# Side-chain recognition between a minibinder and a Bacteroidota aminotransferase-fold enzyme

The target is a pyridoxal phosphate-dependent enzyme of the aminotransferase class I/II fold, from Bacteroidota.

Target sequence: MGDRYESHLRKLRQTLRINSLQYRRAIAEYFPAETRISQPQGGFFLWVELDKRISTVELYKMALKQGISIAPGRMFTLQNQFDNCMRLRYGLPWSDQLEHTLKTLGTLAKSLYTL

Starting binder: SENDSFNLSRDQLRKIFEELKRKLERAKREGAPEEEIIDVKDGLYFLKYLANRNGVDVADFGVDEVLAKYQ

Structure prediction before any mutation:
């Protein structure tokens, strides 16, 4: 039975699972050691919590200069929450460029560790 | 011992939900790009995660109903 719709859905789910595993590995390797990752059910994203000293609004600004766009946690509420958090979607195909992007993001995050 | 980002009261969660709900309703009404709609939906999924982590019952907020309505 050739259910192209079902085959497409299986491939999509497998790709997203592989992508999420690669994102988690890269974050563990390149991001500050205290970084925590949550993967809420229902969405295709990781919620990343950095050390509380790291502002993800500032990280966003630095990353944008290098062509990297993240969603800082303050984007999701005005309740003065999530200043050290960001959302990373893992729907993009895994690639060497994406790994380099995560390495760059990790380096920038480490540079914000001061103050 | 608790992280400030994840130690949220029911009232704080409700306020965040109402902010996200308003954003989603506006985005759908105004024909916003799908990326913006996905961003808000991700926020709603994260809200459910936070509620569960804090042991806070938010079923009466209607998060799932909002997600279903604005697929």

Every structure and every effect on binding described here is a computed prediction, not a measurement.

## The N-terminal loop and helix 1

The first candidate combines Leu8Gly and Glu19Leu, and the pair is expected to hurt binding. In the starting design, the first incumbent, binder loop residue Leu8 packs against target Gln81 and Phe82. Glu19, in helix 1, hydrogen-bonds to target Thr77, Gln79 and the Leu78 backbone. Glycine has no side chain to pack and leucine's cannot form hydrogen bonds, so either could explain why the candidate finds no reliable placement.

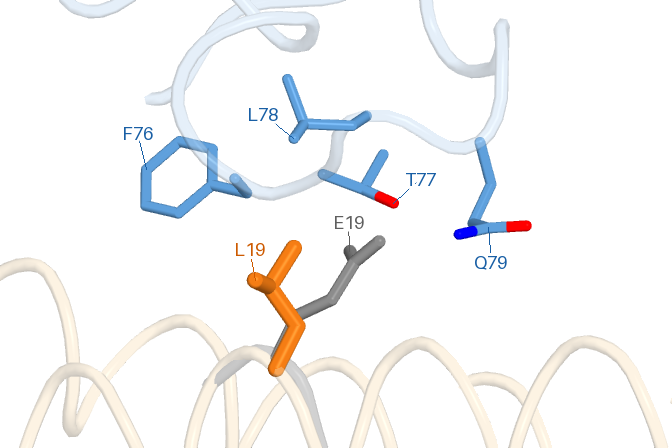
Glu19Leu laid onto the incumbent's pose near target Thr77, Leu78 and Gln79, with the old side chain gray, the new one orange and target residues blue. The close-ups each come from a single predicted structure, whose polar contacts are dashed; the text follows the consensus of the predictions, so the two can differ.

Ile16Thr is also expected to hurt. Binder Ile16, in helix 1, rests against target Thr77, Gln79 and Phe82. Threonine keeps the branched shape but is smaller and more polar, and the complex becomes uncertain. The site probably prefers a larger nonpolar surface.

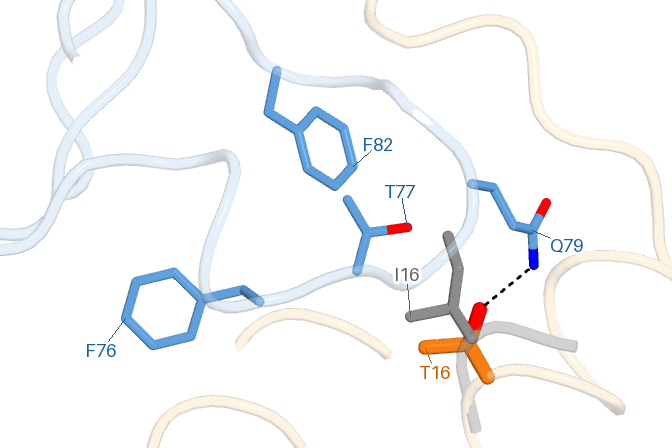
Ile16Thr beside target Phe76, Thr77, Gln79 and Phe82.

With Glu19Gln, the expected effect is again to hurt. Glutamine matches glutamate in length, but loses the charge and exchanges an acceptor oxygen for a donor group. No dependable pose emerges, suggesting that the hydrogen bonds to the target's Thr77–Gln79 loop are better served by a carboxylate.

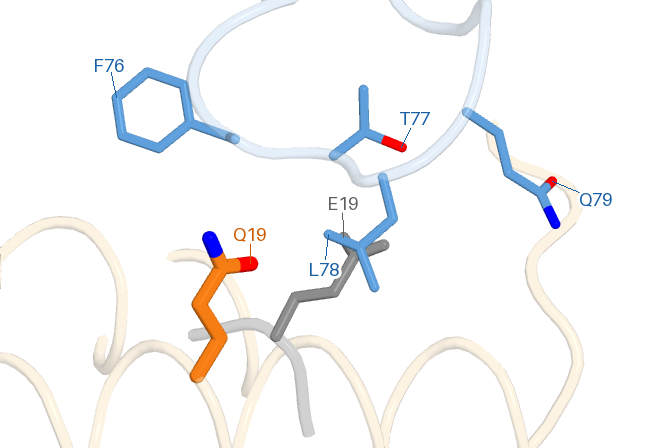
Glu19Gln beside target Phe76, Thr77, Leu78 and Gln79.

## Around the target's arginines and Phe82

Lys23Tyr and Ile38Asp, made together, are expected to hurt. Binder Lys23, in helix 1, donates a hydrogen bond to the backbone of target Met75, while Ile38, in helix 2, packs against target Arg89. An aspartate might seem a natural partner for arginine, but it gives up nonpolar surface. The candidate cannot be placed with confidence, and the effects of its two substitutions cannot be separated.

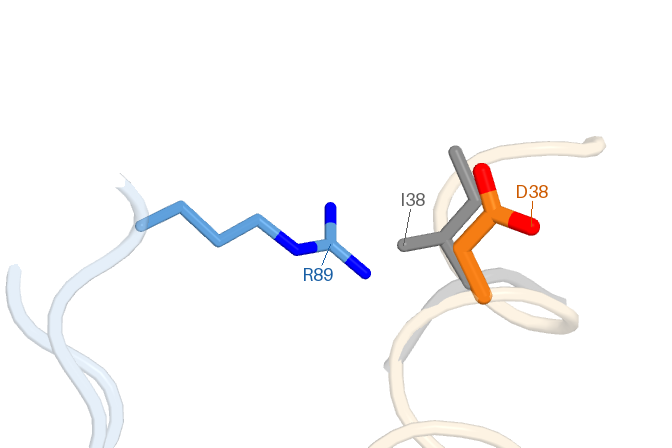
Ile38Asp beside target Arg89.

The next candidate carries Gln12Ser and Asp39Asn, and is expected to hurt severely. Binder Gln12, in helix 1, only grazes target Gln81. Asp39, in helix 2, lies against target Met75 and forms salt bridges with both Arg87 and Arg89. Neutralizing it is the likelier reason that no credible complex is found, although the serine may contribute.

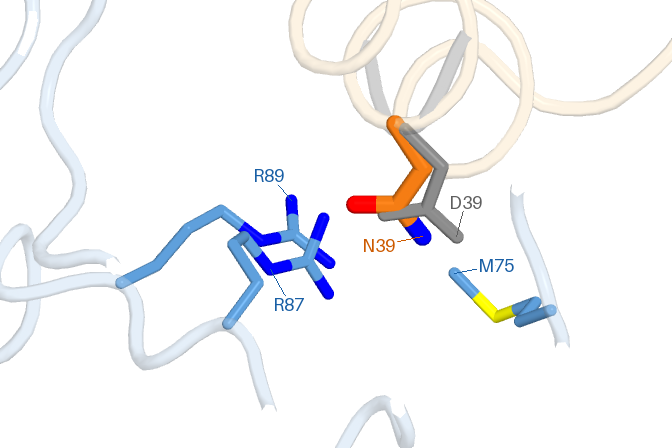
Asp39Asn laid onto the incumbent's pose near target Met75, Arg87 and Arg89.

Leu8Phe is expected to hurt as well. The binder's loop keeps a hydrophobic residue facing target Gln81 and Phe82, yet its docking becomes uncertain. A broad, rigid ring may not fit where the branched leucine does.

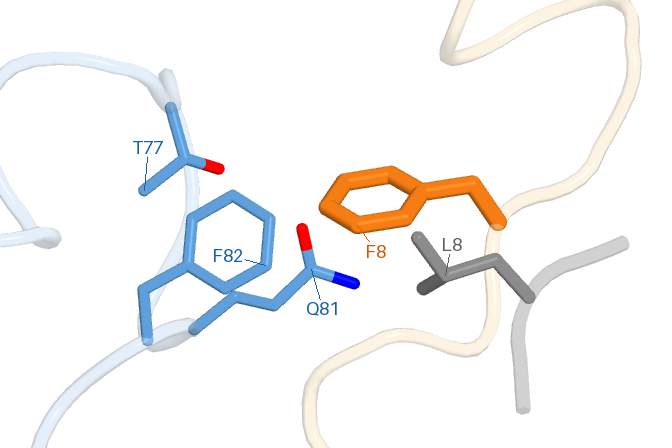
Leu8Phe beside target Thr77, Gln81 and Phe82.

Glu35Asp is expected to make essentially no difference. Binder Glu35, in helix 2, forms a salt bridge with target Arg89, and the shorter aspartate forms one too. The flexible arginine can apparently accommodate either length. The starting design remains the incumbent.

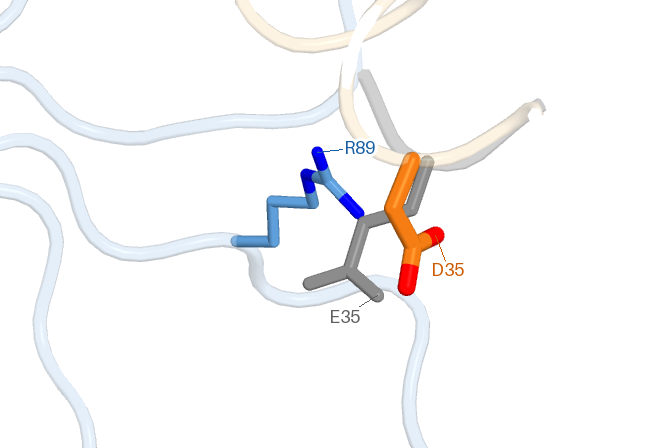
Glu35Asp beside target Arg89.

Phe46Glu is expected to hurt badly. Binder Phe46 projects from helix 2 into an aromatic cluster made of target Phe45, Trp47 and Phe82. Glutamate removes the ring and would put a charge among nonpolar surfaces, where shedding water is costly. That plausibly explains the loss of a well-defined complex.

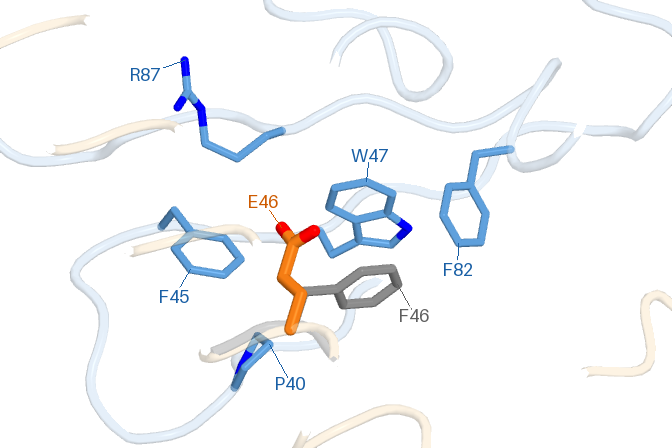
Phe46Glu laid onto the incumbent's pose near target Pro40, Phe45, Trp47, Phe82 and Arg87.

## Helix 2 and the target's Met75 region

Ile38Met with Ala51Ile is expected to help, and this candidate becomes the incumbent. Both positions lie in the binder's helix 2. Met38 packs against target Arg89 as isoleucine did, and position 51 has no lasting contact with the target before or after. The contacts do not explain the gain, and neither substitution can be credited alone.

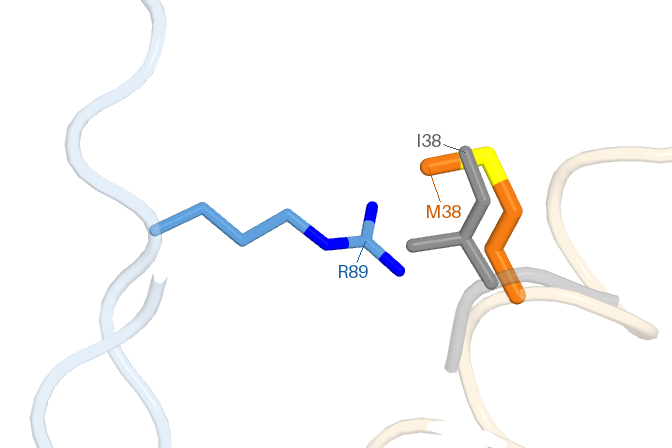
Ile38Met beside target Arg89.

On its own, in the new incumbent, Lys23Tyr is expected to hurt greatly. Tyrosine replaces the flexible amine that reaches the backbone of target Met75 with a stiff, neutral ring, and no trustworthy pose results. This substitution could therefore account for the earlier setback alongside Ile38Asp, which leaves the effect of that aspartate unknown.

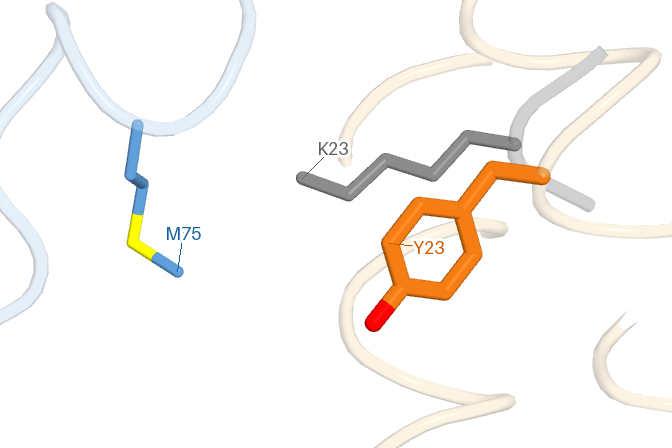
Lys23Tyr beside target Met75.

Asp39Glu preserves the charge, yet it too is expected to hurt severely. The binder's aspartate sits against target Met75 while bridging Arg87 and Arg89, and with one extra methylene the binding mode is no longer clear. Taken with the asparagine candidate, this suggests that the site needs both a negative charge and a short reach.

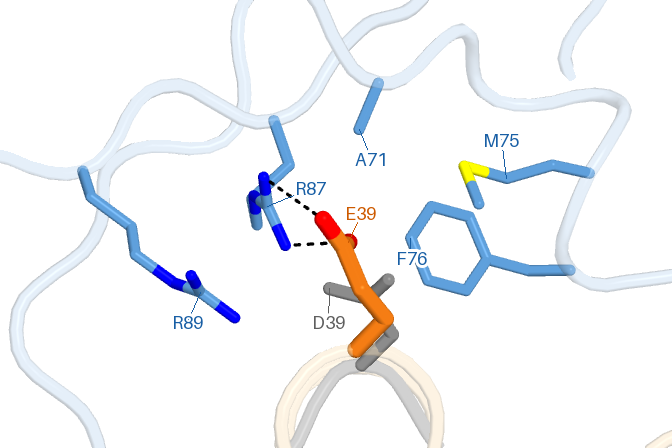
Asp39Glu beside target Ala71, Met75, Phe76, Arg87 and Arg89.

Asn52Glu is expected to help and is carried forward. Neither residue at this position in the binder's helix 2 keeps a steady contact with the target, so the contacts offer no explanation. Glutamate generally favors a helix more than asparagine does, which makes an effect on the binder's own structure possible.

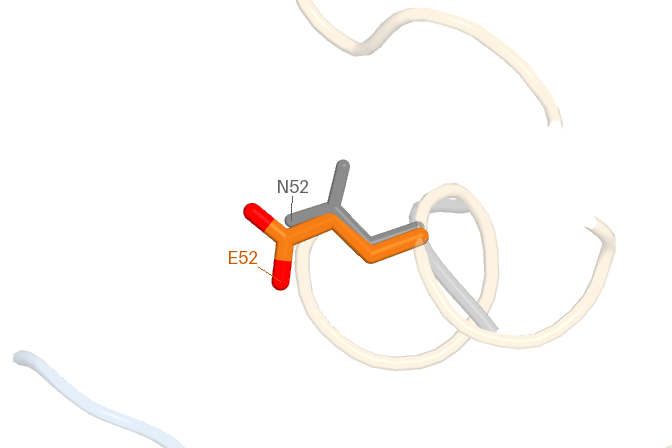
Asn52Glu, with no target residue close enough to be drawn.

The substitution Gly43Val is expected to hurt a great deal. Binder Gly43, in helix 2, just brushes target Phe76, and with valine the complex cannot be modelled reliably. Glycine's small size may be what lets the helix approach the target's aromatic rings, so a sparse contact need not mean spare room.

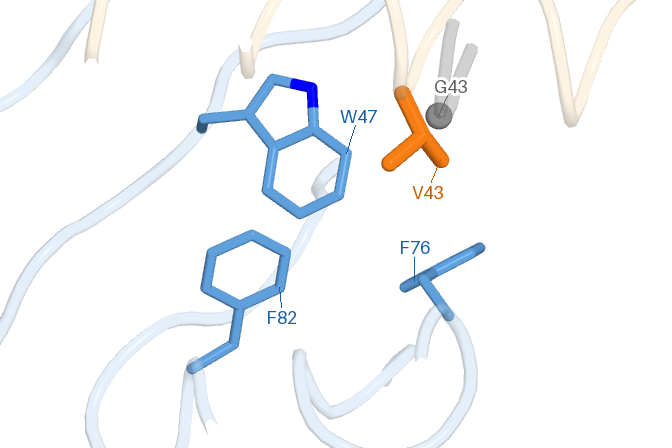
Binder Gly43Val beside target Trp47, Phe76 and Phe82.

For Glu35Phe, the expectation is that it hurts sharply. In this incumbent, binder Glu35 makes only glancing contact with target Arg89, yet phenylalanine leaves the pose unresolved. Since aspartate is tolerated, the loss may reflect the missing charge near the arginine, the bulk of the ring, or both.

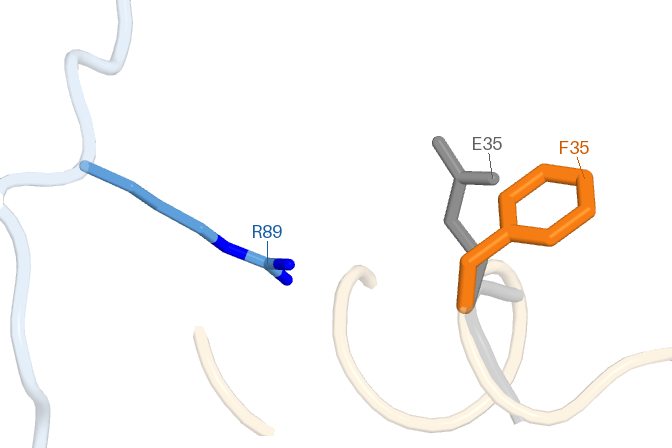
Glu35Phe beside target Arg89.

## The target's Trp47 and its Thr77–Phe82 loop

Phe6Tyr is expected to help, and it enters the incumbent. In the binder's N-terminal loop, Phe6 packs against target Trp47, Glu49 and Cys85. Tyr6 hydrogen-bonds to Trp47 and Glu49 and packs against Trp47 and Phe82. The hydroxyl seems to suit a site that offers polar partners beside aromatic surface.

The pose also shifts, so the benefit may be spread more widely. Binder Ser5 trades its hydrogen bond to target Glu49 for a backbone hydrogen bond to Gln81. Binder Ile16 gains contact with target Leu78, and binder Phe46 with target Phe76. Meanwhile, binder Leu8 leaves target Phe82, and binder Lys15 leaves target Gln79.

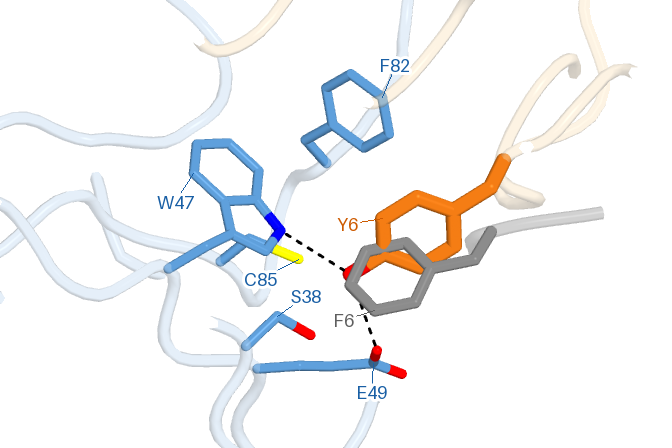
Phe6Tyr beside target Ser38, Trp47, Glu49, Phe82 and Cys85.

Leu8Ala is expected to hurt heavily. Binder Leu8 now packs only against target Gln81, but trimming it to a methyl group leaves no convincing pose. With the glycine and phenylalanine candidates also faring poorly, leucine's size and shape appear to matter, perhaps for organizing the binder's loop as well as for touching the target.

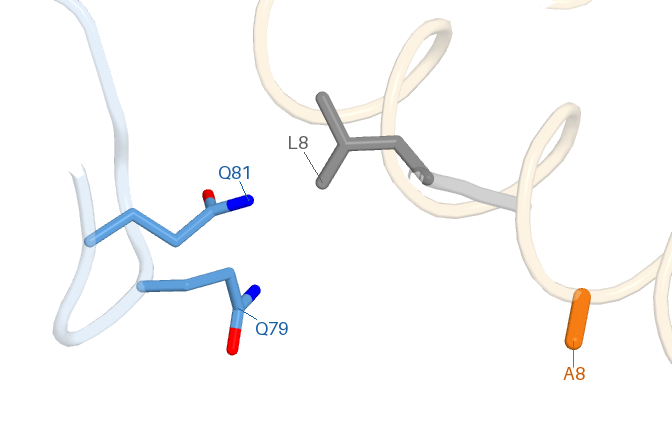
Leu8Ala laid onto the incumbent's pose near target Gln79 and Gln81.

Ile16Leu is expected to help and gives a new incumbent. In the shifted pose, binder Ile16 packs against target Leu78, whereas leucine reaches both Thr77 and Leu78. Binder Leu8 loses its contact with target Gln81. Unlike threonine, leucine keeps the nonpolar bulk, and branching one carbon farther from the backbone probably fits it better to this target loop.

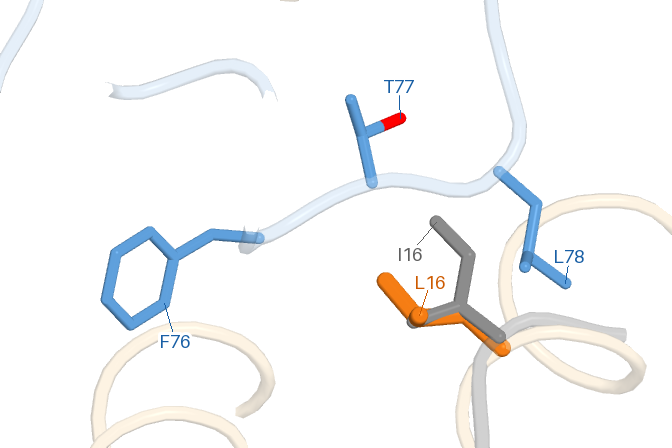
Ile16Leu beside target Phe76, Thr77 and Leu78.

Leu50Val is expected to hurt, so the incumbent stands. Binder Leu50, in helix 2, packs against target Phe82, which the shorter valine scarcely reaches. Binder Leu8 regains contact with target Gln81, but this apparently does not make up for the looser packing on the aromatic ring.

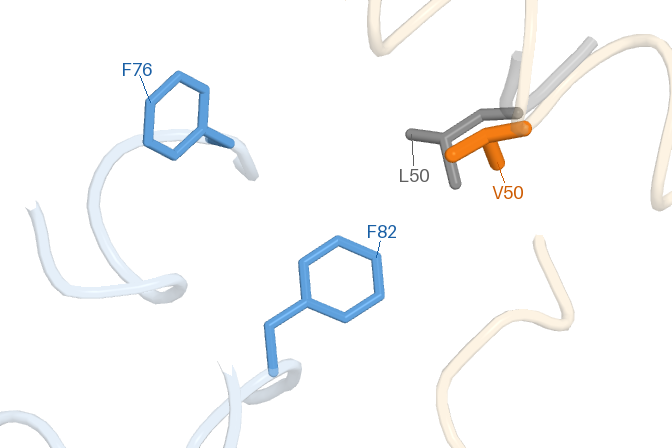
Leu50Val beside target Phe76 and Phe82.

## The resulting complex

The best design carries Phe6Tyr, Ile16Leu, Ile38Met, Ala51Ile and Asn52Glu. It is expected to bind far better than the starting design, and its interface is predicted with confidence.

Final binder: SENDSYNLSRDQLRKLFEELKRKLERAKREGAPEEEIMDVKDGLYFLKYLIERNGVDVADFGVDEVLAKYQ

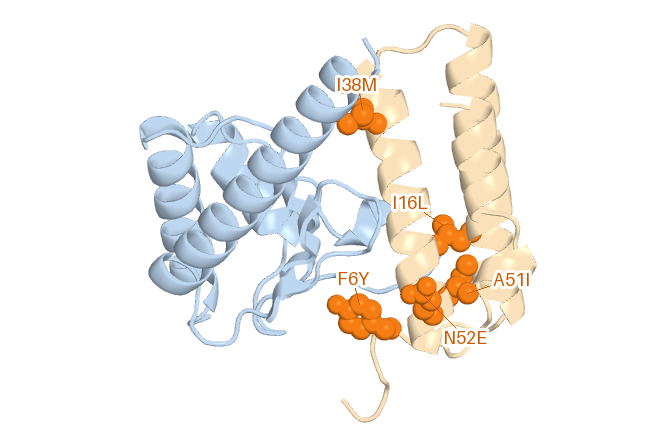
The whole final complex, with the target pale blue, the binder pale orange and the side chains that differ from the start as orange spheres.

## What the target wants from a binder

The predictions favor aromatic and aliphatic side chains against the target's aromatic cluster. Binder Phe46 packs against target Trp47, Phe76 and Phe82, and Leu50 also rests on Phe82. Tyr6 adds its own ring, with hydrogen bonds to target Trp47 and Glu49. Two binder tyrosines that are never varied extend the interface: Tyr45 lies on target Gly42, Gly43 and Phe45, and Tyr49 meets Ser38 and Pro40.

Opposite target Arg87 and Arg89, the predictions favor carboxylates. Binder Asp39 and the untested Asp42 each bridge both arginines. Position 39 appears to need aspartate specifically, while position 35 accepts either acid.

Along the target's Thr77–Phe82 loop, the favored binder residues are leucine at positions 8 and 16 and glutamate at 19. In the final model, Leu8 packs on target Gln79, Leu16 on Thr77 and Leu78, and Glu19 on Leu78, without its original hydrogen bonds. Met38 and Ile51 as a pair, and Glu52, are also favored, for reasons the contacts do not reveal.

The predictions disfavor an acid at binder position 46, shorter side chains at 8, 16 and 50, rings at 8, 23 and 35, and valine in place of the binder's Gly43. Even conservative substitutions such as Glu19Gln and Asp39Glu are expected to hurt, so the favored design matches this target in reach and shape as well as in charge.